# Side-chain swaps in a nanobody designed against Salinicoccus pyridoxamine 5'-phosphate oxidase

Target sequence: METKKLMDEIDLILHTSKVGTMSTSSSPTVSEYMTYYIKDYALYTETEKNSPIISGIEHNPLVQITLGSDEQSDNHLEIMGETEVVTDREIIDWLAQEKGPLTVAADMVMLKIMALKVKLVGE

Starting nanobody (VHH) sequence: EVQLVESGGGVVQPGGSLRLSCAASGFTFGRYTMYWYRQAAGIERELIASITDGGDTDYADSVKGRFTISRDNSENTMYLQMNSLRAEDTGLYYCVKLSITRLSRRVYELVYHWGQGTLVTVSS

The predicted pose of the binder on its target:
């Protein structure tokens, strides 16, 4: 009962909050707002090859993602995840369909973030 | 450290039956609610069944009356009996353990542990 409510709230935030902050585990910490696409309990995003995010995750693939913190919501998610660069053609094609005119440009890197821990933080 | 290994998937005709198993290790199996999820191609993973540590079960409407979740805590194993299979049941079936910790009055930490999945194909 309480577990179902927590799971439903997480699903609600994931469904309604597509933009959030990614913070690296590097020193210094690098943070960037990104748009996320959800598939198979993983988050996908893209950024430029020269983004400080890319340098940060090369040293440590762990990242912190915050979703829902800028809204008038009582709750938000803090997700600790492990990043990897997407090379899978099927995933790239899926993202292209989800984003519409999305293409994998020479300057862009797609990232997959596997959620290791999800914190639901209430008001 | 937590390991969940699904088995029992395969190819079956419509109307057929399969029994899936999930072998669990690395935690006190009998203390946790366990879950079955499935994923058809191009669709997000769907929670289809749960069973509490006390044996109480819950099912998605799409499988009620056809699927039965059970567990054997002495063997650290969860099962999914699937009857009257349909083409729409085709997909990858996952065993899931969810760990919930209340870190403070306002903060809950949820950790999902997923198996690798076992493939079920329903085709004639």
């Amino acid at each position: 009962m309480e577990t179902k409510k927590l799971m439903d709230e997480i699903d609600l935030i994931l469904h309604t909050s597509k933009v959030g902050t990614m913070s690296t585990s590097s020193s210094p910490t690098v943070s960037e707002y990104m748009t996320y696409y959800i598939k198979d309990y993983a988050l996908y995003t893209e950024t430029e090859k020269n983004s400080p995010i890319i340098s940060g995750i090369e040293h440590n693939p762990l990242v912190q993602i915050t979703l829902g913190s800028d809204e008038q919501s009582d709750n938000h998610l803090e997700i600790m995840g492990e990043t990897e660069v997407v090379t899978d053609r099927e995933i790239i094609d899926w993202l292209a369909q989800e984003k519409g005119p999305l293409t994998v440009a020479a300057d862009m890197v797609m990232l997959k973030i596997m959620a290791l821990k999800v914190k639901l933080v209430g008001e | 450290e937590v390991q969940l290994v699904e088995s029992g998937g395969g190819v079956v005709q419509p109307g057929g039956s399969l029994r899936l198993s999930c072998a669990a290790s690395g935690f006190t199996f009998g203390r946790y609610t366990m879950y079955w999820y499935r994923q058809a191609a191009g669709i997000e993973r769907e929670l289809i069944a749960s069973i509490t540590d006390g044996g109480d079960t819950d099912y998605a409407d799409s499988v009620k009356g056809r699927f039965t979740i059970s567990r054997d805590n002495s063997e650290n194993t969860m099962y999914l009996q699937m009857n009257s299979l349909r083409a729409e049941d085709t997909g990858l079936y996952y065993c899931v353990k969810l760990s919930i910790t209340r870190l403070s009055r306002r903060v809950y930490e949820l950790v999902y542990h997923w198996g690798q999945g076992t493939l079920v194909t329903v085709s004639s």

The site on the oxidase combines an N-terminal helix (T3, L6, M7, I10), a C-terminal strand and tail (K117 to E123), and a loop (D40, Y41). The binder's CDR3 runs along the strand, with its R106, Y108 and L110 forming backbone hydrogen bonds to target G122, L120 and V118, respectively. CDR3 side chains also rest against the helix, while the framework meets the loop. Numbering is sequential along each chain and follows no antibody scheme.

All structures and binding outcomes described here are computed predictions, not measurements.

## 1. R31S, R105S and V111P

This mutant underperforms the starting design in silico. Neither binder arginine has a stable target contact, whereas V111 lies against target K117. The mutant cannot be placed reliably on the target. Proline may distort the CDR3 strand, but the combined swaps leave the cause open.

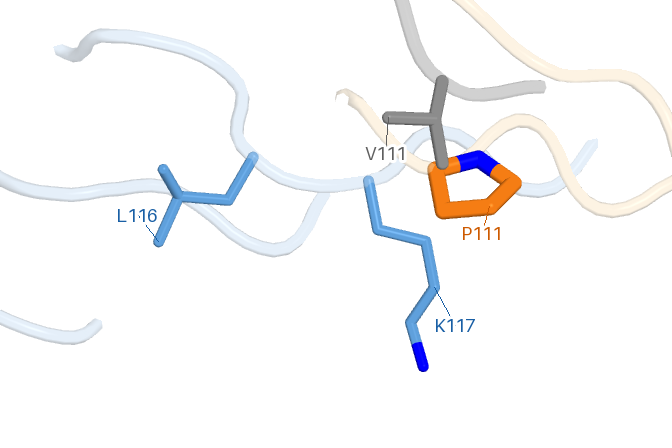
V111P beside target L116 and K117, with the old side chain in gray, the new one in orange and target residues in blue. Dashes in these pictures mark polar contacts in a single prediction; the description keeps to bonds found in a majority of the models.

## 2. R31S

With R31S alone, predicted binding is essentially unchanged. Neither arginine nor serine at this CDR1 position engages the target consistently, which points to the other swaps as the source of the first mutant's loss. The starting design remains the running best.

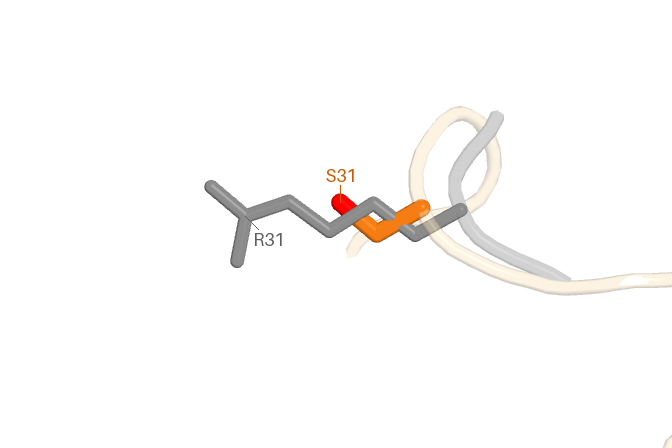
R31S, with no target residue near enough to draw.

## 3. R106Y, E109I and Y112M

The modelled interface deteriorates sharply with these swaps. In the running best, binder R106 contacts target G122 and E123, E109 lies against target K117 and K119, and Y112 meets target Y41. No dependable pose emerges for the mutant. Removing charges that complement the target may contribute, although no swap is isolated.

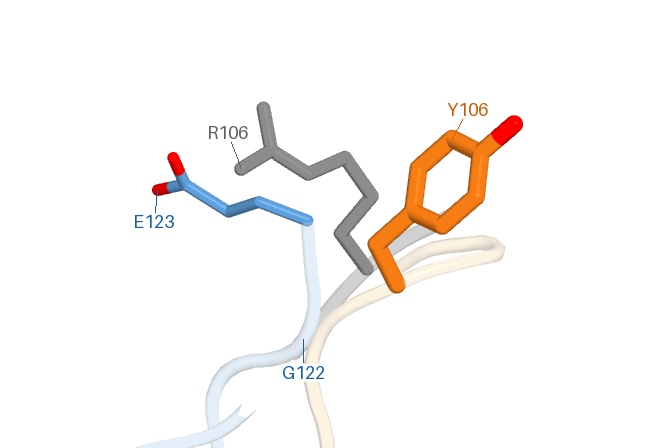
R106Y with target G122 and E123.

## 4. V107Y, Y108K and Y112L

These swaps are computed to be strongly unfavorable. The original binder residues touch target V121, L6 and Y41, respectively, and the mutant's placement is uncertain. Added bulk at 107, a charge beside a target leucine and loss of the ring at 112 are all plausible causes.

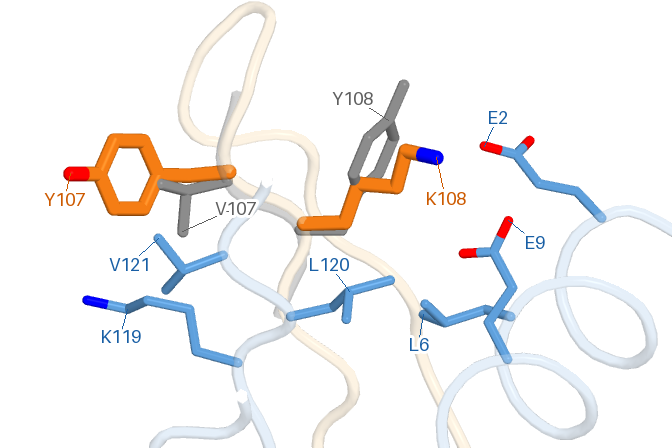
Y108K and V107Y with target E2, L6, E9 and K119 to V121.

## 5. L98P

Predicted binding is reduced by L98P. Binder L98, near the start of CDR3, sits against target M7, and the proline mutant has no well-defined pose. Proline has less nonpolar reach and lacks a backbone NH, so it may both weaken the helix contact and misdirect the loop.

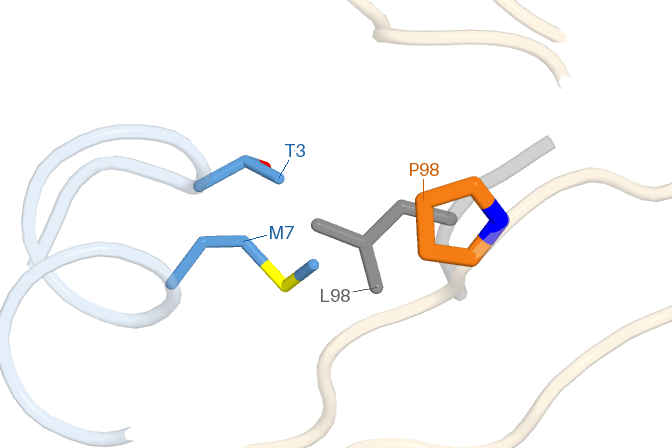
L98P with target T3 and M7.

## 6. R106N, E109W and Y112N

This combination is predicted to be severely damaging. It alters the same binder positions as mutant 3, which face the target's tail, strand lysines and Y41, and again no reliable complex results. The similar outcome with different replacements suggests that at least one original side chain matters, without showing which.

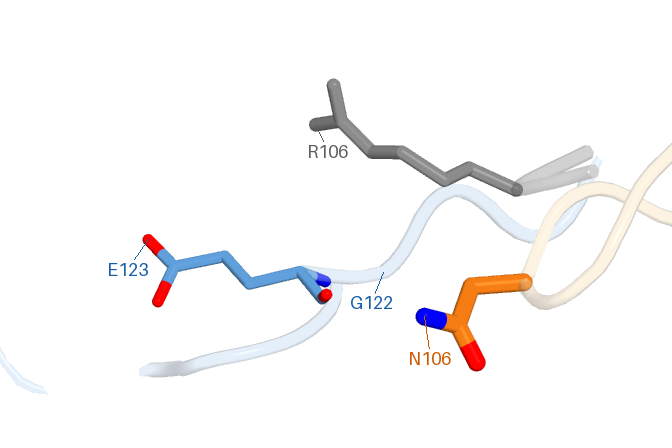
R106N with target G122 and E123.

## 7. T33I

The modelled interface improves with T33I, and this mutant becomes the running best. Threonine at this CDR1 position has no lasting contact, but isoleucine reaches target T3 and M7. Exchanging a hydroxyl for more hydrocarbon probably extends the nonpolar surface covering the helix.

The pose also shifts. In the binder framework, Y37 now meets target M114, E44 meets target E84, and the G42 backbone hydrogen-bonds to target T87. Binder Q39 and R45 release target D40, and binder L103 leaves target K119. The gain may therefore reflect the new seating as well as local packing.

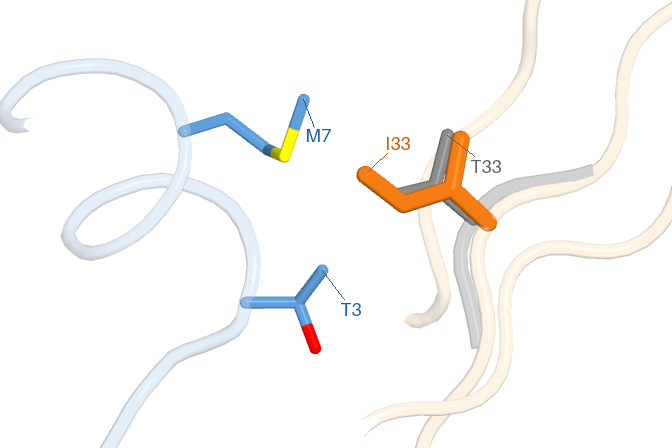
T33I with target T3 and M7, the old binder superimposed on the new pose.

## 8. R31S

Added to T33I, R31S is predicted to be advantageous and is carried forward. Binder R31 only grazes target M1 in this pose, whereas serine hydrogen-bonds to target T3. Contacts from binder L47 and D58 to target Y41 are lost. The same swap is neutral in mutant 2, so the shifted pose seems to bring a partner within reach of the short hydroxyl side chain.

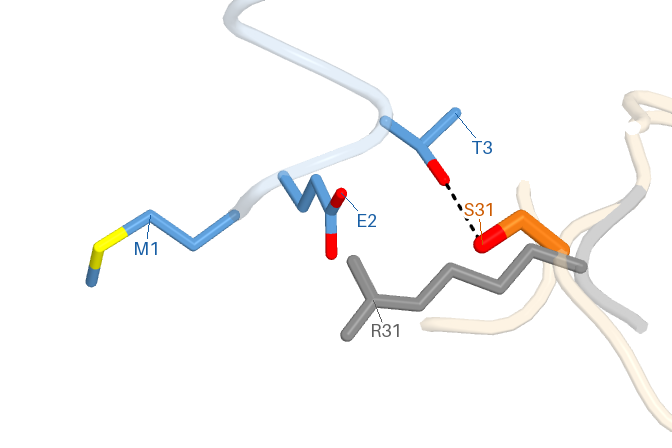
R31S with target M1, E2 and T3.

## 9. Y32F

Y32F leaves predicted binding about level and is not retained. Neither ring at this CDR1 position makes a persistent target contact. Elsewhere, binder Y108 gains a hydrogen bond to target E2, and binder E44 loses its bond to target T87.

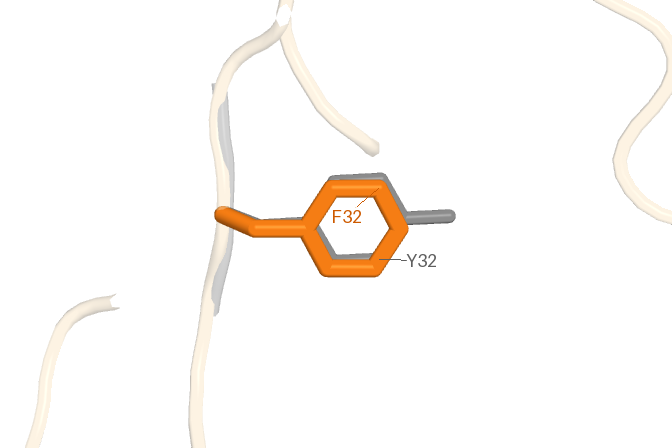
Y32F, with no target residue close enough to show.

## 10. R105S

This swap is predicted to be tolerated, without benefit, and the running best stands. Binder position 105 has no regular target partner as arginine or serine, and a new hydrogen bond from binder Y108 to target E2 brings no evident gain. V111P is now the likeliest cause of the first mutant's loss, although the backgrounds differ.

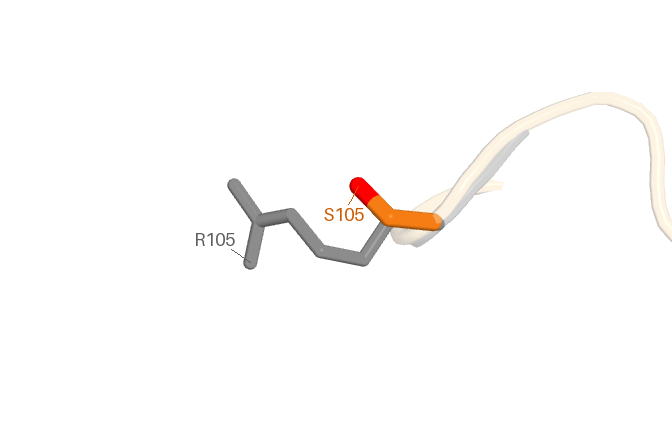
R105S, with no target residue in drawing range.

## 11. V107Y

V107Y underperforms the running best by a wide margin in silico. Binder V107 nestles against target K119 and V121, while the tyrosine mutant yields no trustworthy pose. A compact, β-branched valine suits a paired strand, and a large ring may not fit here. This swap could account for much of the loss in mutant 4.

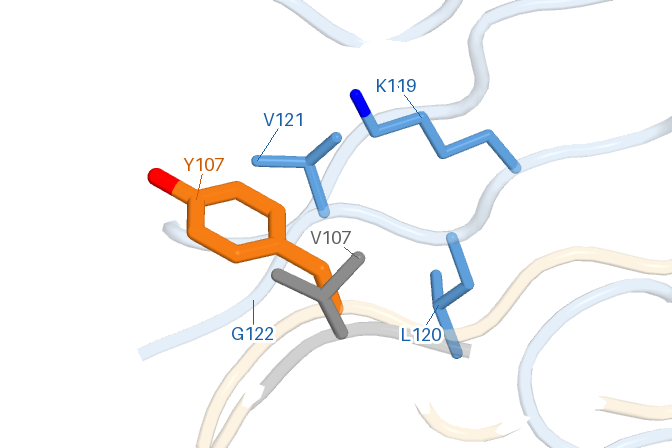
V107Y with target K119, L120, V121 and G122.

## 12. R106K

Predicted binding is effectively unchanged by R106K, so arginine stays. Lysine keeps the backbone pairing with target G122 and the packing against G122 and E123, and adds a hydrogen bond to the E123 backbone. Either long, positive side chain appears to suit the acidic end of the target.

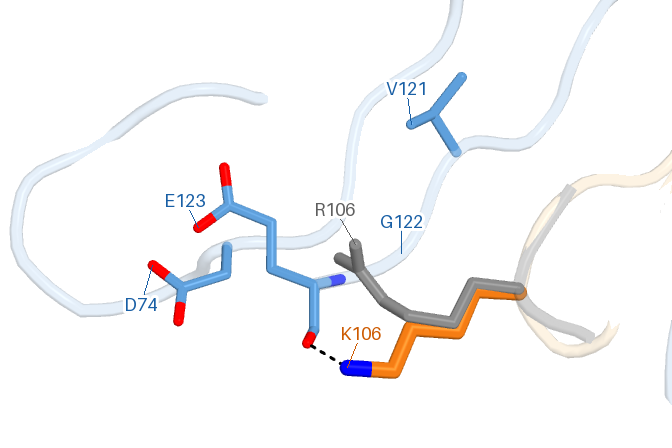
R106K with target D74, V121, G122 and E123.

## 13. L110D

L110D is computed to be highly unfavorable. Binder L110 sits among target M7, I10 and V118, bridging helix and strand, and the aspartate mutant cannot be positioned with confidence. The likely cost is lost hydrophobic packing, together with the penalty of taking a carboxylate out of water into a nonpolar patch.

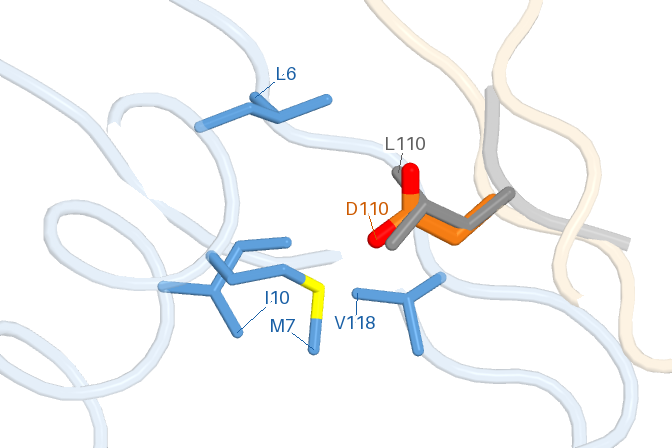
L110D with target L6, M7, I10 and V118.

## 14. Y32F, G54D and L98M

Together these swaps outperform the running best in silico, and all are carried forward. Binder positions 32 and 54 (CDR2) lack stable target contacts before and after, while M98 lies against target M7 as leucine does. Flexible methionine may fit the helix more closely, and Y32F alone is neutral in mutant 9, but the gain cannot be assigned to any one swap.

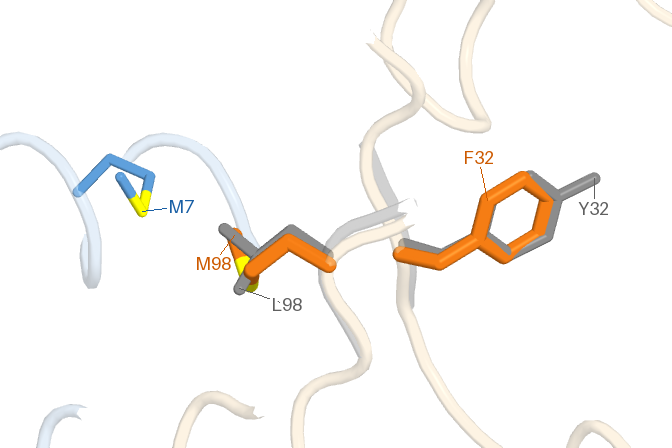
L98M and Y32F with target M7.

## 15. Y112F

The modelled interface deteriorates with Y112F, and tyrosine is kept. Both residues lie against target A115 and L116 and pair with the L116 backbone. The hydroxyl seems to matter, but these contacts do not explain why.

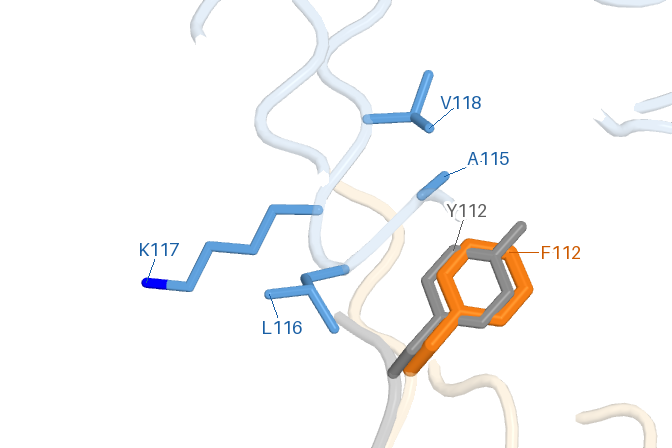
Y112F with target A115, L116, K117 and V118.

## The final design and what the predictions favor

The best design overall is mutant 14, which carries R31S, Y32F, T33I, G54D and L98M. Its predicted binding is greatly improved over the start, and its interface is modelled with confidence.

Final nanobody sequence: EVQLVESGGGVVQPGGSLRLSCAASGFTFGSFIMYWYRQAAGIERELIASITDDGDTDYADSVKGRFTISRDNSENTMYLQMNSLRAEDTGLYYCVKMSITRLSRRVYELVYHWGQGTLVTVSS

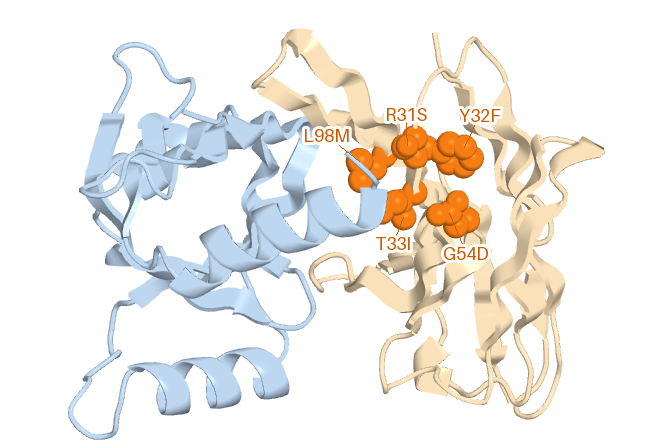
The whole final complex, with the target in pale blue, the binder in pale orange and side chains that differ from the start as orange spheres.

The predictions favor a CDR3 that pairs with the target's C-terminal strand, through backbone bonds from binder 106, 108, 110 and 112 to target G122, L120, V118 and L116. Along this stretch they favor compact valine at 107, hydrophobic leucine at 110 and tyrosine over phenylalanine at 112, and they accept arginine or lysine at 106.

Against the helix, they favor nonpolar side chains around target M7, supplied by binder I33, M98 and L110, with a small hydrogen-bonding serine at 31 beside target T3. Binder I100 and Y108 cover target L6. In the framework, R45 forms salt bridges with target E82 and E84, and Y37 and W114 meet target M114, although no swap tests these framework residues.

The predictions argue against a negative charge at binder 110, a bulky ring at 107, and proline at 98 or, less certainly, 111. They also disfavor replacing binder R106, E109 and Y112 together. Overall, they favor preserving the paired strand while refining the side chains that face the helix.